Q: Which surface of the target does this binder cover?

A: The target is acyl carrier protein from Stenotrophomonas. The binder, a 75-residue minibinder, covers a mostly helical face where a hydrophobic patch lies between acidic and basic side chains. All structures and outcomes here are computed, and none is confirmed by experiment.

Q: The target sequence is: MKGNLRERDALSPTGFYDQYYADSGLDQEIVGELLEHVADELRLPSGKLRPGDRFSKELSPGEAHSWDSGYGVLIFELQSLARKRGIAVDRRVDSLDDYIRIMAGIY

The starting binder, our first reference, is: SEEYQKQVEEIVQGYSDLLRELRKQTTNKRLIRRIKMLLDALKEIVKRPDPELLKGFVTITERLAAEIEELRAAQ

If D50E/G56L goes into the binder, is the complex more or less stable?

A: Less stable, by prediction. The binder's loop residue D50 forms a salt bridge with target R83, while G56 in helix 3 grazes target F76. The variant has no reliable placement on the target, so its contacts are unknown, and neither substitution can be singled out.

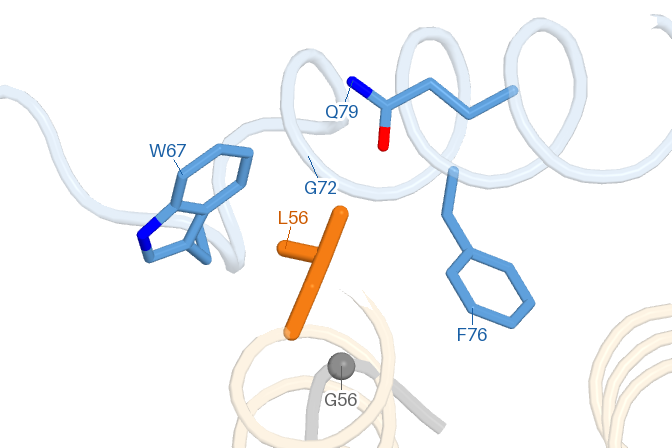
G56L is shown with the old residue in gray, the new in orange, and target W67, G72, F76 and Q79 in blue. The close-ups each come from a single predicted structure, whose polar contacts are dashed; the text counts only contacts that most of the models share.

Q: Does R33A/P49R outperform the reference at binding?

A: No, it is predicted to underperform. R33 in helix 2 rests against target H37, and P49 in the loop brushes target R83. The new arrangement is uncertain, but shortening one side chain or adding positive charge near R83 could each be costly.

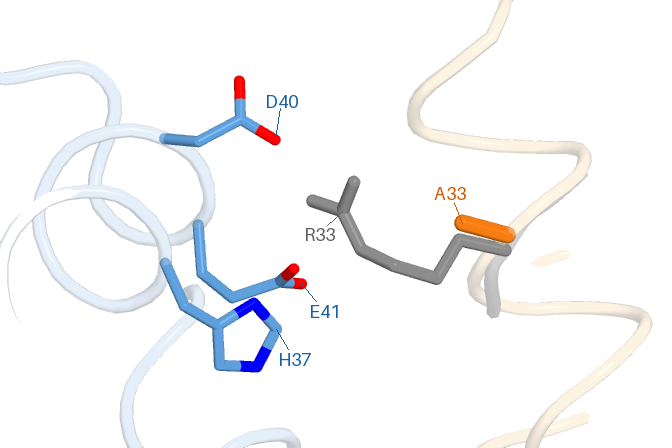
R33A is overlaid on the reference pose beside target H37, D40 and E41.

Q: Is R34F an improvement?

A: No, a large predicted regression, with no dependable pose. R34 in helix 2 pairs with target E41 and lies against target V73. Phenylalanine could offer nonpolar contact, but cannot replace the salt bridge.

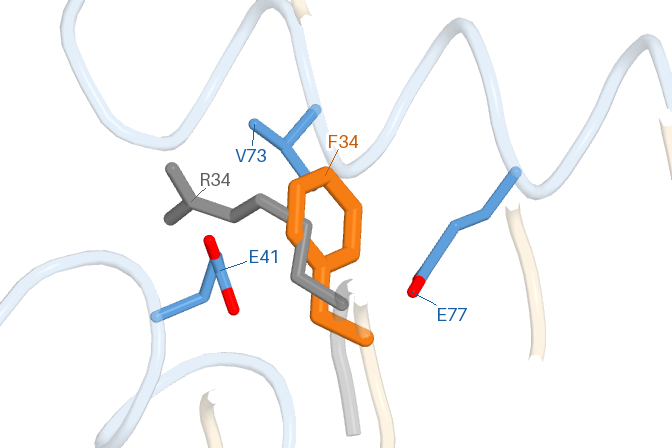
R34F is overlaid on the reference pose beside target E41, V73 and E77.

Q: What would you expect from D50W?

A: Much weaker binding, probably. The complex is left unresolved, but a bulky, neutral ring in this loop gives up the charge that pairs with target R83.

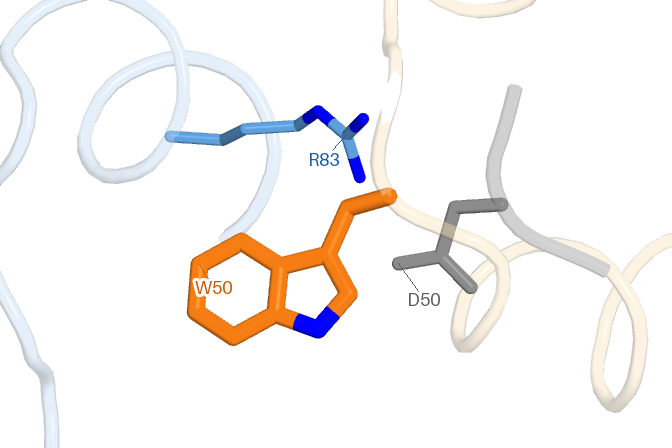
D50W is overlaid on the reference pose beside target R83.

Q: With R34I, is the complex more or less stable?

A: Less stable in the model, with no clear docking position. Isoleucine, like phenylalanine, cannot pair with target E41, which suggests that hydrophobicity alone is not enough here.

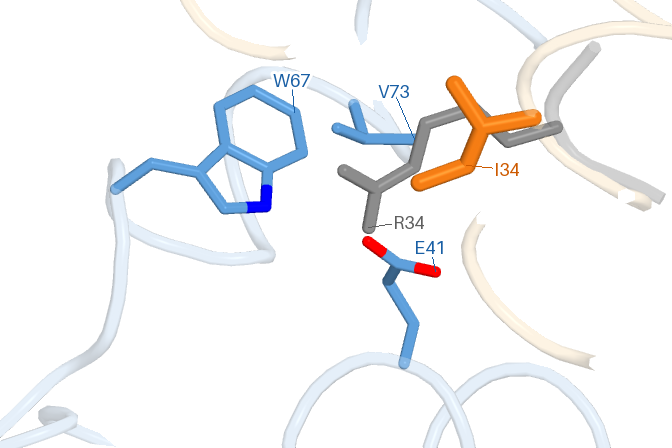
R34I is shown with target E41, W67 and V73.

Q: Does R30Y outperform the reference?

A: No, its predicted binding falls far short. R30 in helix 2 lies against target D40, close to the like charge of target R43. Tyrosine removes that repulsion, but perhaps attraction to the nearby acids matters more. Its own contacts cannot be assigned.

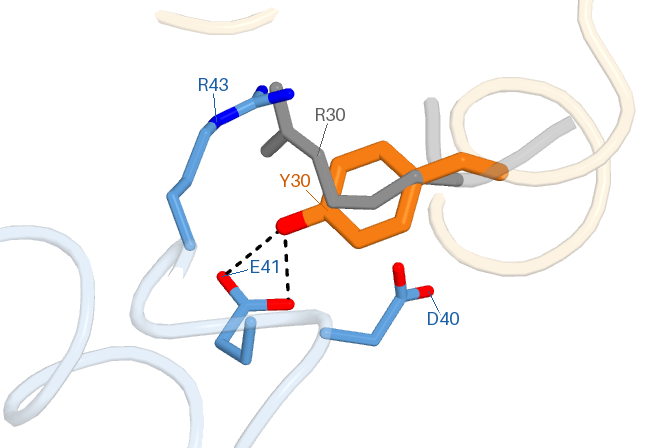
R30Y is shown with target D40, E41 and R43.

Q: Does R30Q/D50N improve binding?

A: No, it is a computed regression, without a trustworthy pose. Both positions stay polar but lose their charges, one beside target D40 and the other beside target R83. Either loss could be responsible.

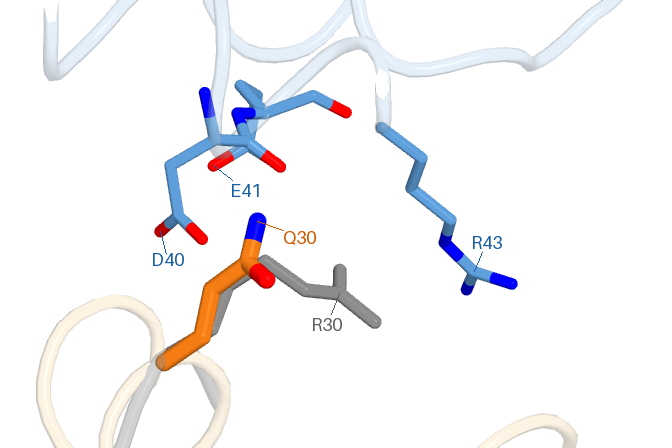
R30Q is overlaid on the reference pose beside target D40, E41 and R43.

Q: What should I expect from D50Y?

A: Expect much weaker binding. No placement is convincing, but the result echoes tryptophan: an aromatic ring seems a poor replacement for a small acid facing target R83.

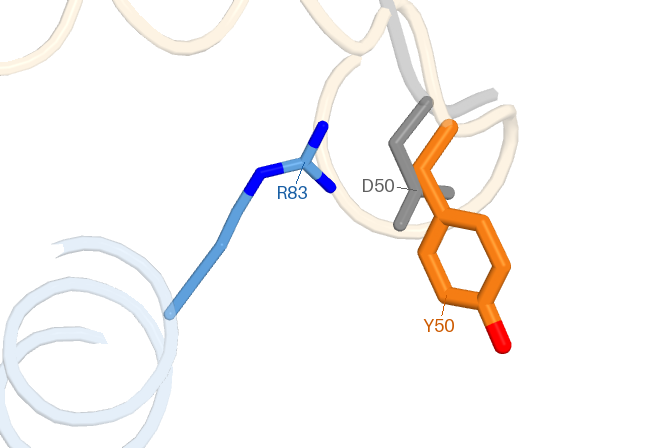
D50Y is overlaid on the reference pose beside target R83.

Q: Would M37V/R48K make the complex more or less stable?

A: Less stable, the prediction says. M37 in helix 2 sits against target F76 and E77, while R48 in the loop hydrogen-bonds with target R83, including its backbone. Valine has less reach and lysine fewer hydrogen-bond donors, but this step neither separates them nor yields a reliable structure.

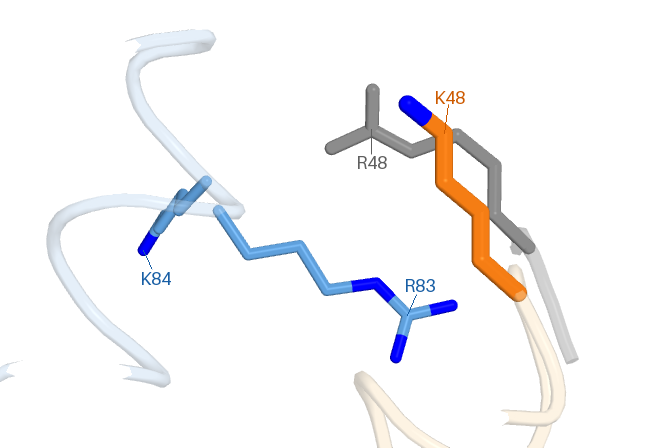
R48K is shown with target R83 and K84.

Q: Does R33N bind better than the reference?

A: No, it is predicted to bind worse. Asparagine may be too short to lie against target H37 as arginine does, and it lacks the charge. The variant's geometry remains uncertain.

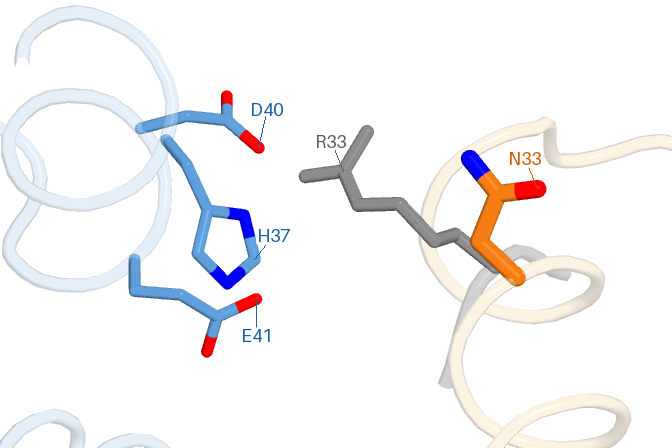
R33N is shown with target H37, D40 and E41.

Q: Does F57E represent an improvement?

A: No, a large regression in modelled binding. F57 in helix 3 meets the ring of target F76. There is no settled pose for the variant, but putting a charge into that hydrophobic contact is probably expensive.

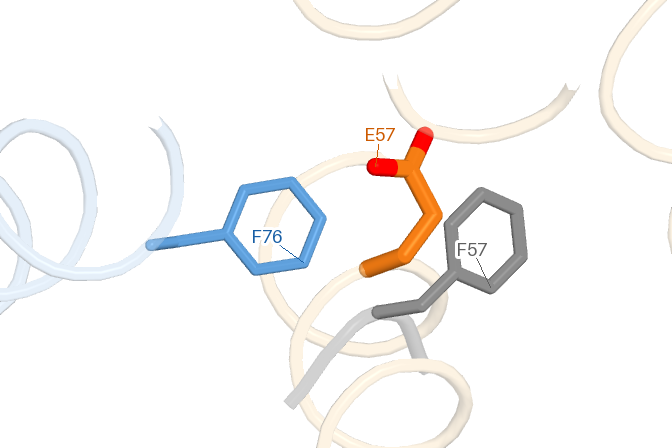
F57E is shown with target F76.

Q: What would you expect if R30K were applied?

A: Weaker binding, likely. Lysine keeps the positive charge near target D40, so arginine's longer reach or flat guanidinium group may matter too. The predicted placement is too doubtful to tell.

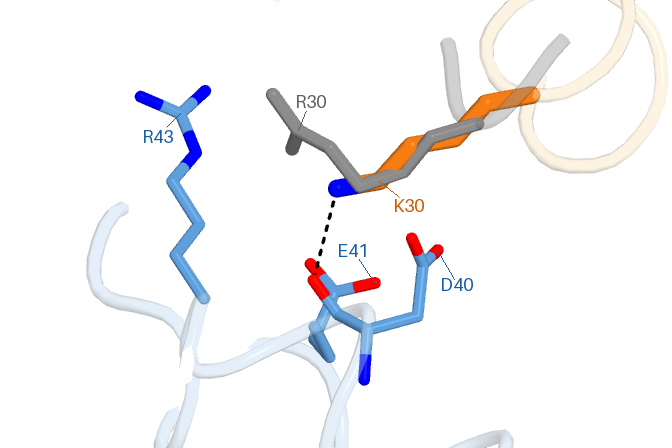
R30K is shown with target D40, E41 and R43.

Q: If R63A goes in, is the complex more or less stable?

A: Far more stable, by prediction, and this variant becomes the reference. R63 in helix 3 hydrogen-bonds to the backbone of target D68, which alanine only grazes. Elsewhere, binder T59 and I60 now settle against target W67, and binder R33 gains a salt bridge with target E77. Removing the long side chain may let the helices seat better, outweighing the lost bond.

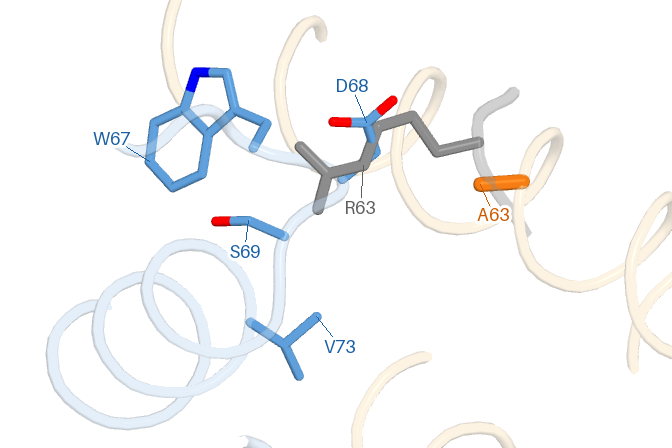
R63A is shown with target W67, D68, S69 and V73.

Q: Does adding R34I outperform this new reference?

A: No, it underperforms by a wide predicted margin. Isoleucine keeps the contact with target V73 but loses the salt bridge to target E41. Binder R30 and R33 pair with E41 instead, while R30 loses its contact with target D40 and R33 its hydrogen bond to target H37. That rearrangement apparently fails to compensate.

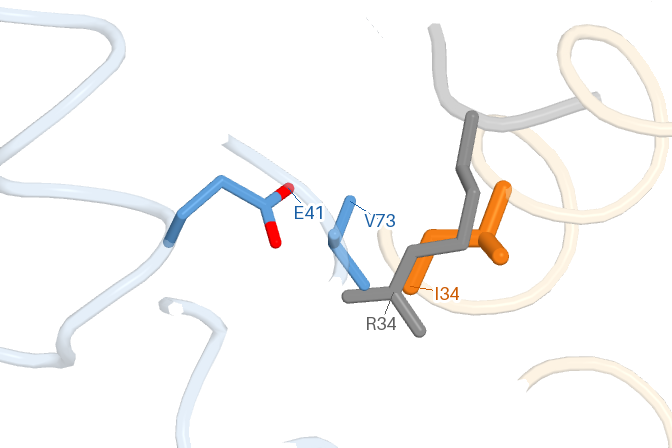
R34I is shown with target E41 and V73.

Q: Is L64T an improvement?

A: Yes, a predicted improvement, and it is carried forward alongside R63A. Neither leucine nor threonine at this helix 3 position touches the target consistently, so the contacts do not explain the gain.

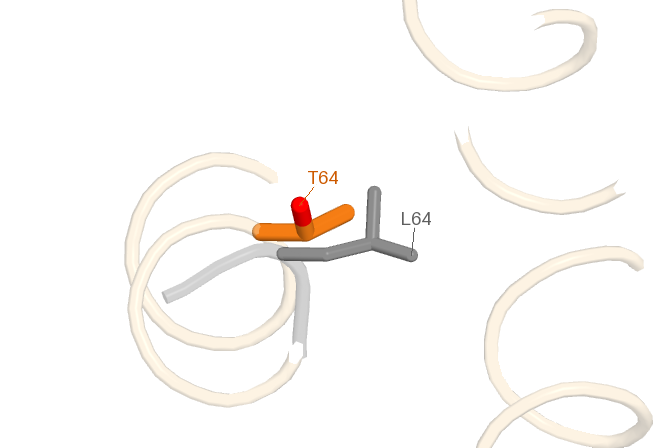
L64T is shown with no target residue close enough to draw.

Q: What would you expect from A63S?

A: Expect roughly unchanged binding, so the reference keeps alanine. The faint contact with target D68 fades with serine, suggesting that it contributes little and that either small side chain suits this spot.

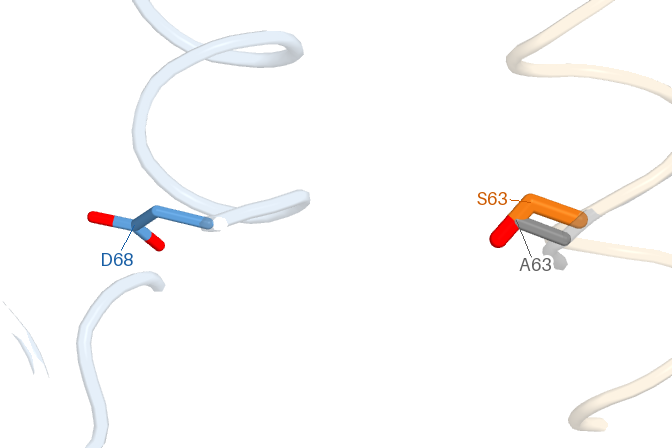
A63S is shown with target D68.

Q: Does R33S/M37K leave the complex more or less stable?

A: Far less stable in the model. Serine loses R33's hydrogen bond and packing with target H37. Lysine forms a salt bridge with target E77 but gives up methionine's contact with target F76, which binder L38 now touches. The gains apparently do not cover the losses, though the cost cannot be assigned to either substitution alone.

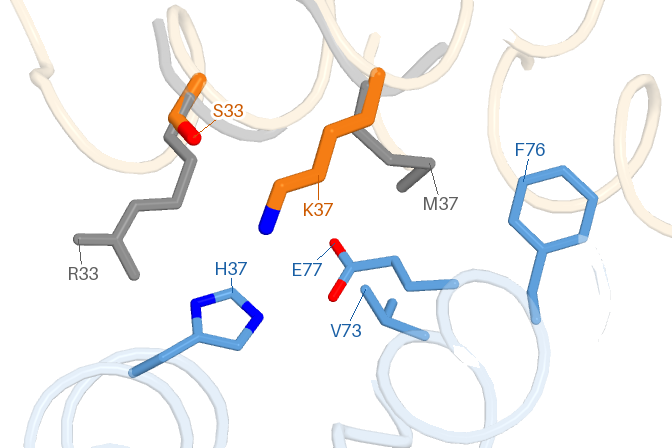
R33S/M37K is shown with target H37, V73, F76 and E77.

Q: Does G56E/E62K outperform the reference?

A: Yes, it is predicted to, and it becomes the reference. Where glycine hardly reaches target F76, glutamate lies against it, presumably through its methylene groups. Replacing glycine may also steady helix 3. Binder position 62 has no lasting target contact before or after, but the credit belongs to the pair.

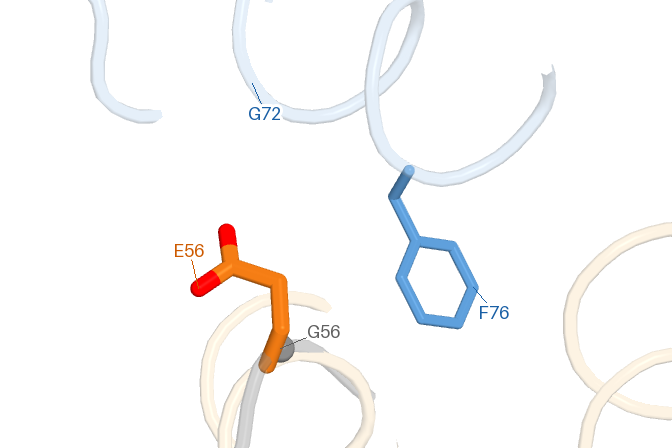
G56E is shown with target G72 and F76.

Q: Is R30K/L53F an improvement?

A: No, a computed regression. K30 keeps arginine's contacts with target D40 and E41, still near target R43. In helix 3, F53 keeps leucine's contacts with target F76 and R83 and adds Q79 and S80, so no lost contact explains the decline. R30K is unfavorable alone in the starting binder and may be here too, while L53F's own effect is unknown.

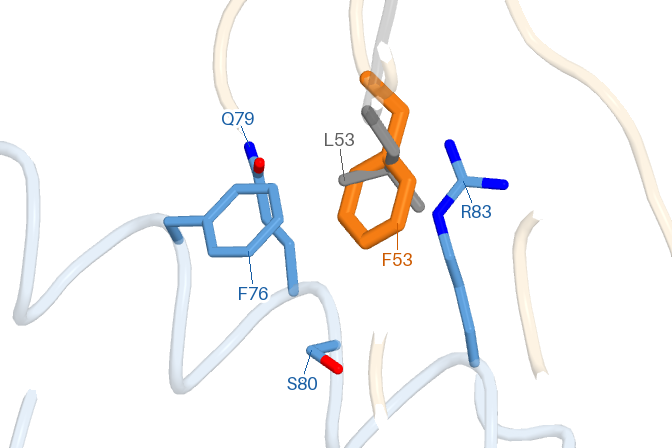
L53F is shown with target F76, Q79, S80 and R83.

Q: Which design comes out best overall?

A: The one carrying G56E/E62K/R63A/L64T, with predicted binding far better than the start. Its sequence is: SEEYQKQVEEIVQGYSDLLRELRKQTTNKRLIRRIKMLLDALKEIVKRPDPELLKEFVTITKATAAEIEELRAAQ

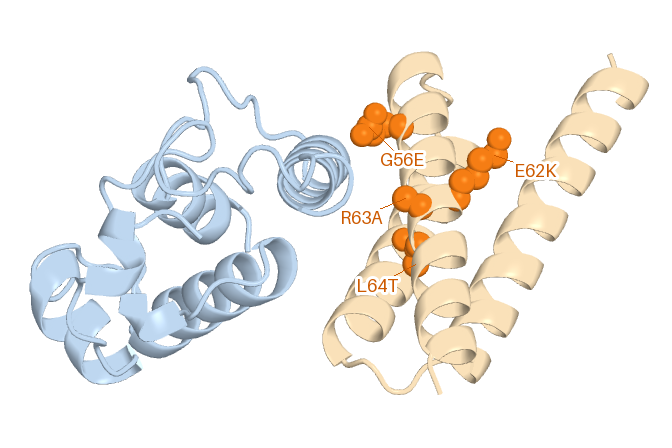
The final complex is shown with the target pale blue, the binder pale orange, and the side chains of G56E/E62K/R63A/L64T as orange spheres.

Q: What does this target want from a binder?

A: The predictions favor a largely hydrophobic center around target F76, supplied by binder M37, L38, A41, L53, F57 and I60, with E56 also against the ring. Matching charges flank it. On one side, binder R30, R33 and R34 face target D40, E41, H37 and E77, and binder E67 pairs with target R43. On the other, binder D50 and R48 hold target R83 through a salt bridge and backbone hydrogen bonding.

They also favor a small side chain at binder position 63, along with T64 and the E56/K62 pair, although T64 and K62 make no steady target contact. They disfavor replacing the binder's arginines at 30, 33 and 34, even with lysine at 30, and weigh especially heavily against aromatic rings at 30, 34 or 50 and an acid at 57.